# Tuning a minibinder against a Ref family nuclease

The starting design is a helical minibinder of 85 residues, and the prediction cannot say with confidence how it sits on its target, a Ref family recombination enhancement nuclease from Endozoicomonadaceae. All structures and binding effects described here are computed, and none has been measured.

Target sequence: MTRRERDYLQTVAQLGCLACRINGLHGVPAEVHHQRQGTGMGRRASHFDTMPLCPGHHRFYEDAIHVNASLFVQRYGQEEALVRKTREDVELFRGSFVGSEISEDWR

Starting binder: MKDFSGLSNRELAREIRKIVKKHIGKKEASPEVKEELRSLLRVLLSQMDKSLREEFYRNTAISYYVKGNVPKWLFEIVKEVYEEQ

Each trial makes one mutation in the template, meaning the best design so far, and compares the variant with it.

## Trial 1: L52R

Leu52, in the binder's third helix, has no contacts that can be reliably assigned. Replacing it with arginine ranks worse, and the pose stays uncertain. A long, charged side chain may be a poor substitute for a hydrophobic one here.

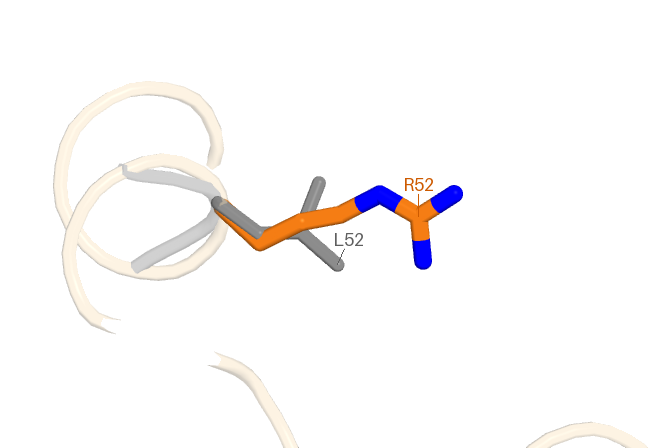
L52R, with the old side chain in gray and the new in orange, and the old binder laid onto the new pose; target residues, otherwise blue, are too distant to draw. These views use one predicted model apiece and draw its polar contacts as dashes; the text counts only contacts that most of the models share.

## Trial 2: N9Y

In helix 1, the binder's Asn9, whose partners are unknown, becomes tyrosine. Predicted binding is weaker. The ring may be too large for a position that held a small amide, but there is no dependable structure to check this against.

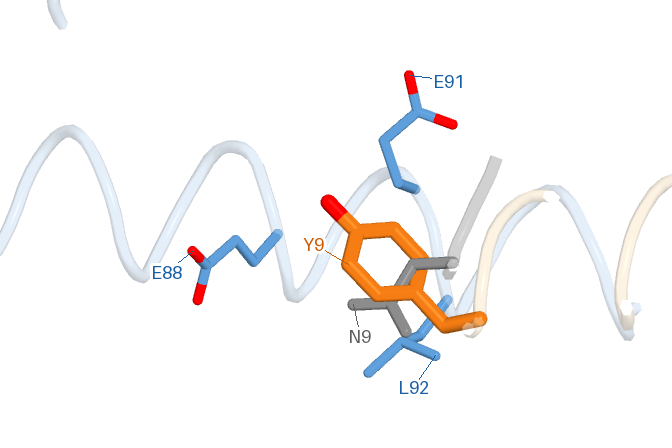
N9Y with the target's Glu88, Glu91 and Leu92.

## Trial 3: S51E

Glutamate replaces Ser51, a residue near the start of binder helix 3 with no established contacts. The variant is inferior by the score. Its placement is also unresolved, so either the added length or the negative charge could be responsible.

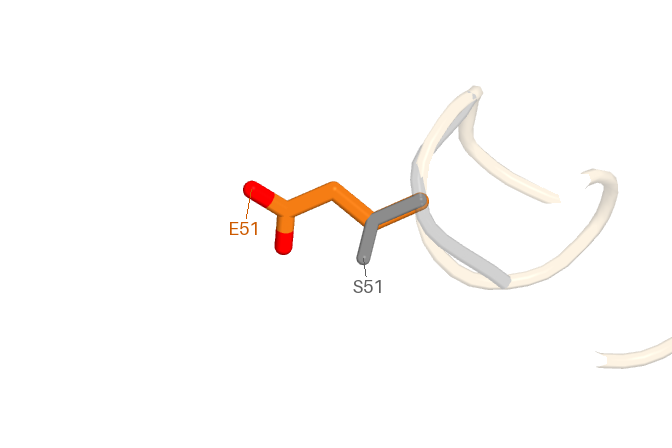
S51E, with the old binder laid onto the new pose and no target residue near enough to draw.

## Trial 4: E55Q

Changing Glu55 in binder helix 3 to glutamine removes a charge while keeping the shape. Predicted binding is essentially unchanged, and the template keeps its glutamate. Neither version docks convincingly, and the charge seems to matter little in this setting.

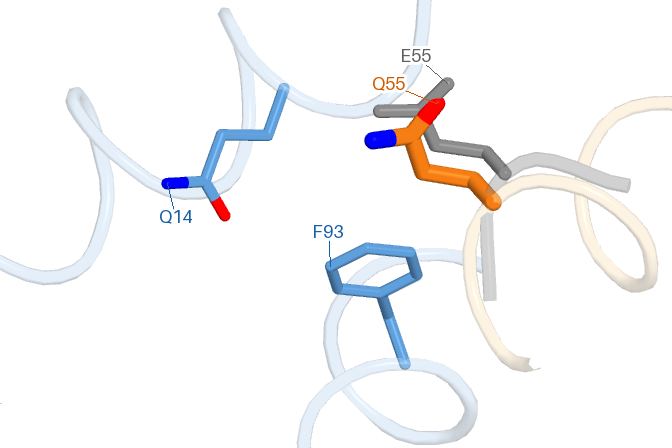
E55Q alongside the target's Gln14 and Phe93.

## Trial 5: A13Y

Ala13 in binder helix 1, with no clear partner on the target, grows into tyrosine. This is predicted to diminish binding. No trustworthy pose emerges, though a plausible reading is that the ring needs more room than the position offers.

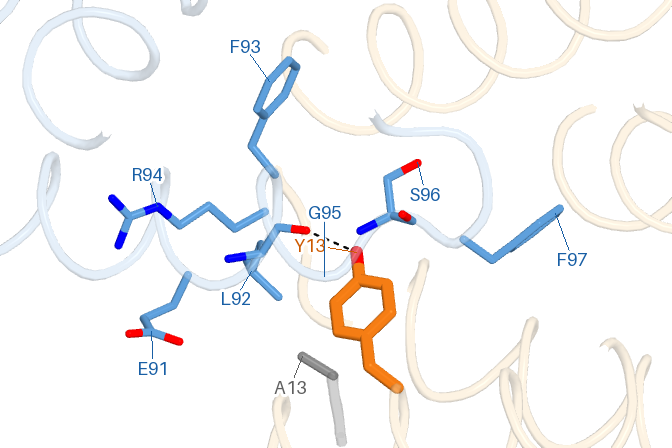
A13Y with the target stretch from Glu91 to Phe97.

## Trial 6: E55W

The binder's Glu55, still without defined contacts, now becomes tryptophan. The two designs rank about equally, so the template stands. The binding mode remains unclear, and a large hydrophobic ring here is apparently not enough to anchor it.

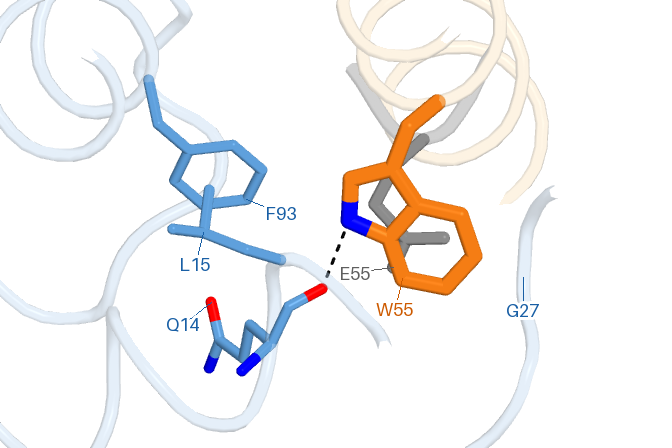
E55W with the target's Gln14, Leu15, Gly27 and Phe93.

## Trial 7: M48I

Met48 lies in the loop between binder helices 2 and 3, and what it touches is uncertain. With isoleucine in its place, predicted binding is reduced. The pose offers no guidance, but the loop may accommodate flexible methionine more easily than a branched side chain.

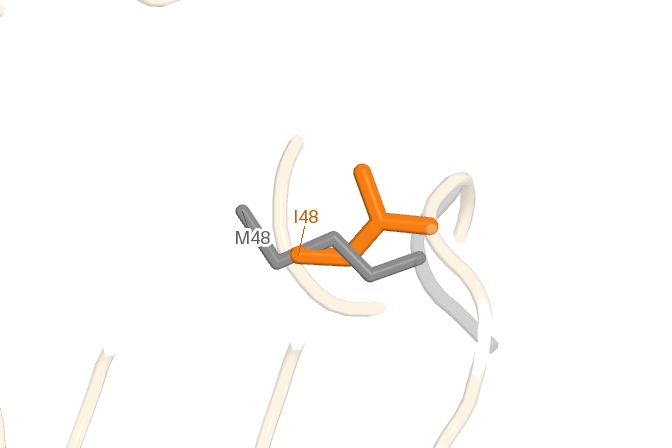
M48I, with the old binder superposed on the new pose and the target too far away to appear.

## Trial 8: L52N

This trial returns to the binder's Leu52, its contacts still undetermined, and substitutes asparagine. The variant ranks worse and finds no clear resting place. Since a charged and a neutral polar replacement both fall short, the position probably prefers a hydrophobic side chain.

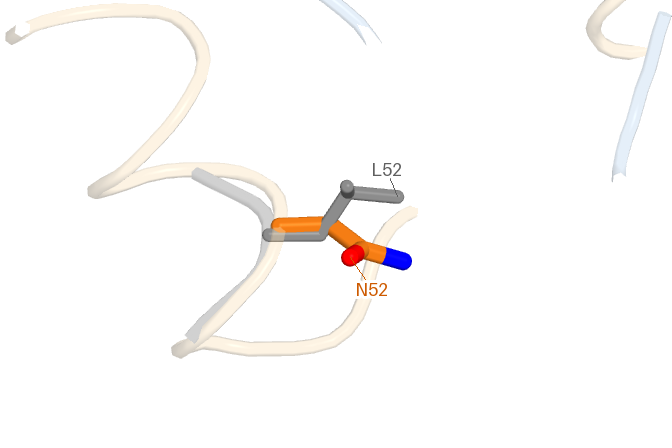
L52N, with the old binder laid onto the new pose and no target residue within drawing range.

## Trial 9: D49S

Serine replaces the binder's Asp49, a loop residue just before helix 3 with no assignable partners. Predicted binding weakens. The lost negative charge may matter, although neither model is reliable enough to show why.

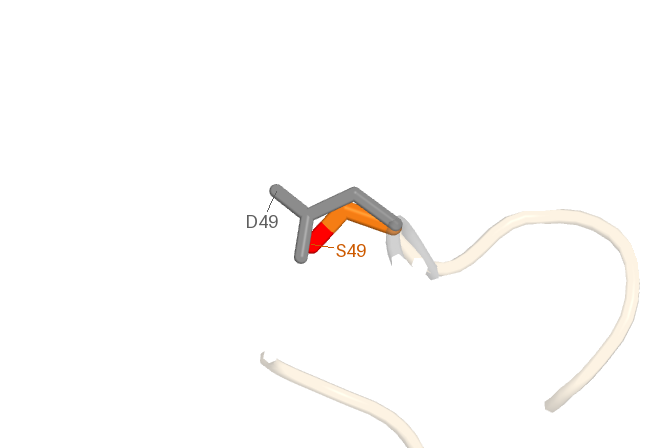
D49S, with the old binder overlaid on the new pose and no target residue close enough to show.

## Trial 10: A13V

The binder's Ala13, whose surroundings on the target are undefined, becomes valine. The mutation is predicted to boost binding, and this variant becomes the template.

There is now a confident pose, in which Val13 rests against the target's Arg94 and Gly95. Glycine leaves the backbone of a helix exposed, and a compact hydrophobic group can cover it. Size likely explains the series: alanine reaches too little, tyrosine is too bulky, and valine fits.

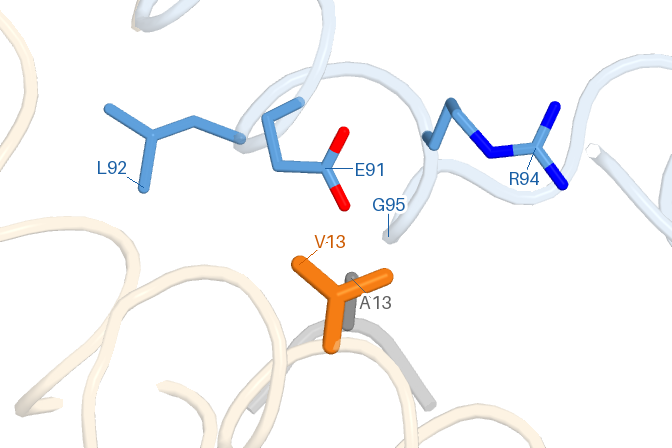
A13V with the target's Glu91, Leu92, Arg94 and Gly95.

## Trial 11: S51E

In the new template, the binder's Ser51 lies against the target's Arg21 and His26 and hydrogen bonds to the histidine. Glutamate at this position ranks far worse.

The binder no longer has a well-defined placement. An acid near an arginine might look attractive, but glutamate has now lost on two templates, which suggests there is too little space for it.

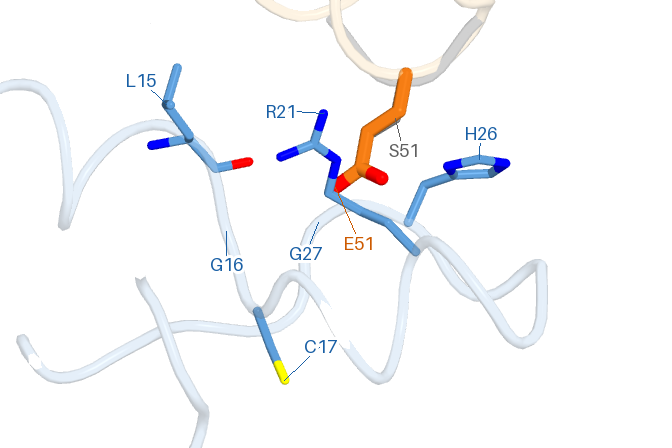
S51E laid onto the earlier design's pose, with target residues including Leu15, Arg21 and His26.

## Trial 12: S51G

The same serine becomes glycine, removing the side chain that meets the target's Arg21 and His26. Predicted binding is much stronger, and S51G joins A13V in the template.

Gly51 only grazes those two residues, but its neighbors gain contacts. The binder's Lys50 leans on target His26, binder Glu54 hydrogen bonds to that histidine, and binder Leu52 meets target Leu15. A hydrogen bond from binder Asn59 to target Gln14 is lost. Removing the side chain probably lets helix 3 settle closer, which fits the order of glycine over serine over glutamate.

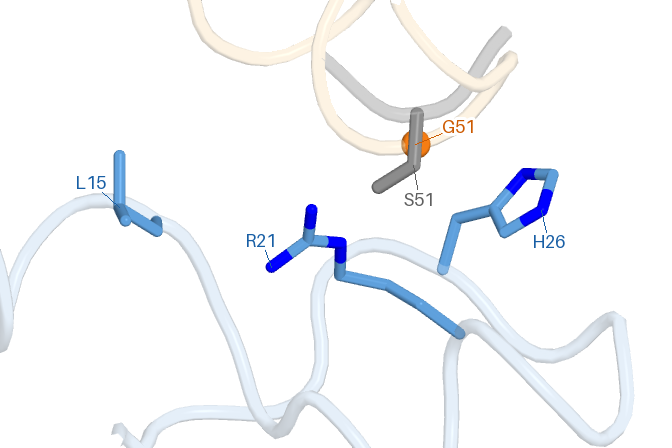
S51G with the target's Leu15, Arg21 and His26.

## Trial 13: E55Y

The binder's Glu55, which now lies against the target's Phe93, is changed to tyrosine. The result is far inferior by the score.

Tyr55 touches the target's Gln14, Leu15 and Phe93 and hydrogen bonds to the Gln14 backbone, while binder Val20 picks up target Trp106. However, binder Leu52 loses both Leu15 and Phe93, and binder Asn59 loses Phe93. The ring seems to gain its contacts at its neighbors' expense. Glutamine and even tryptophan make little difference on the starting design, perhaps because it has no settled interface to disturb.

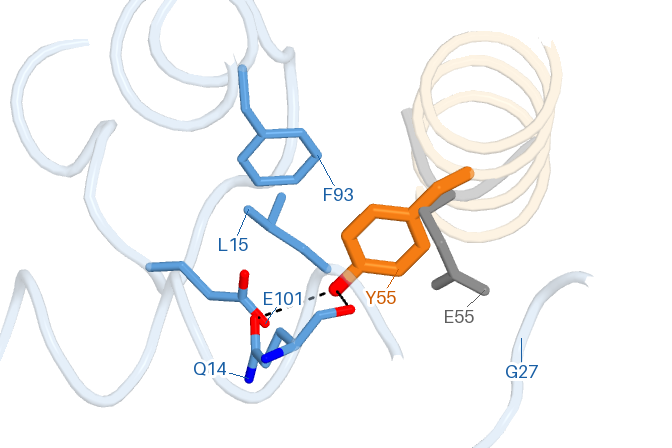
E55Y among the target's Gln14, Leu15, Gly27, Phe93 and Glu101.

## Trial 14: D49S

In this template, the binder's Asp49 forms salt bridges with the target's Arg21 and Lys85, while sitting near the like charge of target Asp89. Swapping it for serine sharply reduces predicted binding.

The pose becomes uncertain again. Serine would relieve any repulsion from Asp89 but cannot form salt bridges, and those pairings appear to be worth much more.

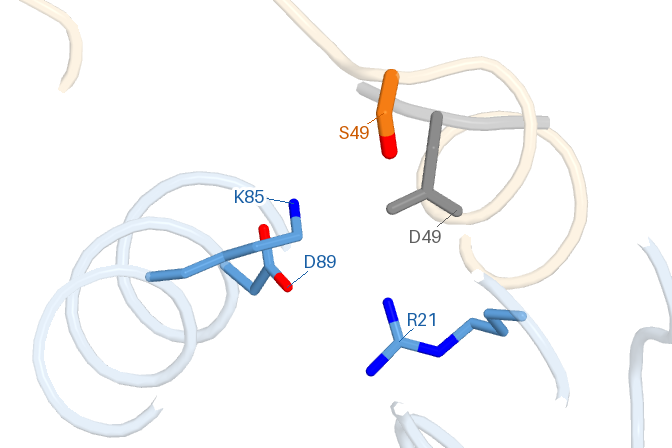
D49S with the target's Arg21, Lys85 and Asp89.

## Trial 15: Q47R

Gln47, at the end of binder helix 2, touches the target's Leu92. With arginine there, the design ranks far better, and the mutation is carried forward.

Arg47 keeps the Leu92 contact, and the binder's Asn9 now presses against target Glu91 and hydrogen bonds to it. A positive charge may suit this acidic target helix, which carries Glu88, Asp89 and Glu91. Arg47 makes no salt bridge in the model, however, and its own contacts do not explain so large a gain.

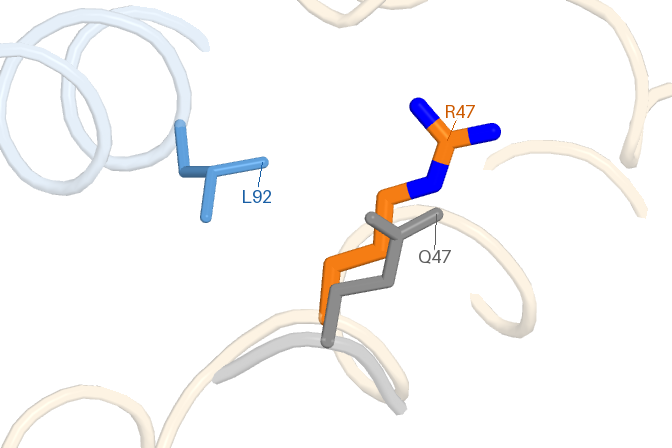
Q47R beside the target's Leu92.

## Trial 16: M48L

The binder's loop residue Met48 also rests on target Leu92, and here it becomes leucine. Predicted binding is much weaker, so methionine stays.

Leu48 still touches Leu92, binder Val13 now reaches it too, and binder Leu52 meets target Arg21. Meanwhile, the binder loses the hydrogen bond from Asn9 to target Glu91, along with the packing of Arg17 on target Trp106 and of Lys50 on target His26. A branched side chain may shift the whole binder, a reading consistent with the earlier isoleucine result.

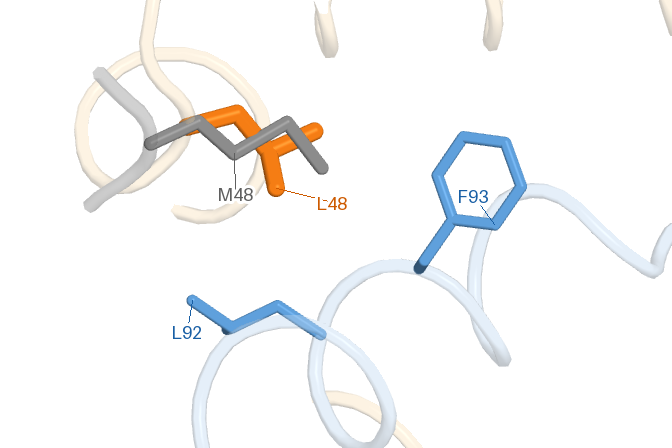
M48L with the target's Leu92 and Phe93.

## The final design: A13V, Q47R and S51G

The best design is the one from trial 15, carrying A13V, Q47R and S51G. It ranks far above the start, and its interface is predicted with confidence.

Final binder: MKDFSGLSNRELVREIRKIVKKHIGKKEASPEVKEELRSLLRVLLSRMDKGLREEFYRNTAISYYVKGNVPKWLFEIVKEVYEEQ

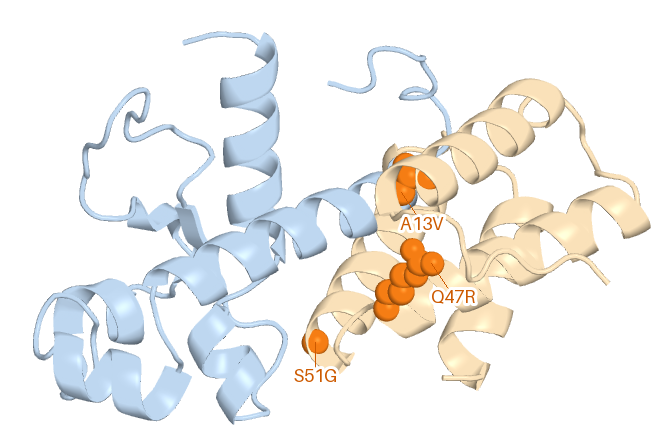
The final complex, with the target in pale blue, the binder in pale orange and the side chains that differ from the start as orange spheres.

## What this target wants from a binder

The predictions favor a binder that covers the hydrophobic surface around the target's Leu92 and Phe93. Binder Leu44, Arg47 and Met48 gather on Leu92, while binder Glu55, Phe56 and Asn59 cover Phe93. Arginine is preferred to glutamine at position 47, and unbranched methionine to leucine or isoleucine at 48. Position 52 favors hydrophobic leucine, which reaches target Leu15.

Along binder helix 1, a compact valine at 13 suits the target's Arg94 and Gly95. Binder Asn9 and Arg10 give target Glu91 a hydrogen bond and a salt bridge, and binder Arg17 hydrogen bonds to the Arg94 backbone. Farther along, the binder's Val20, Ile24 and Leu74 meet the target loop at Val98 and Gly99, though no trial tests these positions.

Near the target's Arg21 and His26, the models favor an aspartate at binder position 49, bridging target Arg21 and Lys85, and a glycine at 51, apparently for close approach. They disfavor removing that acid, enlarging residue 51, making residue 52 polar, or placing tyrosine at 9, 13 or 55. On this surface, a side chain is best judged by what it lets its neighbors touch as well as by its own contacts.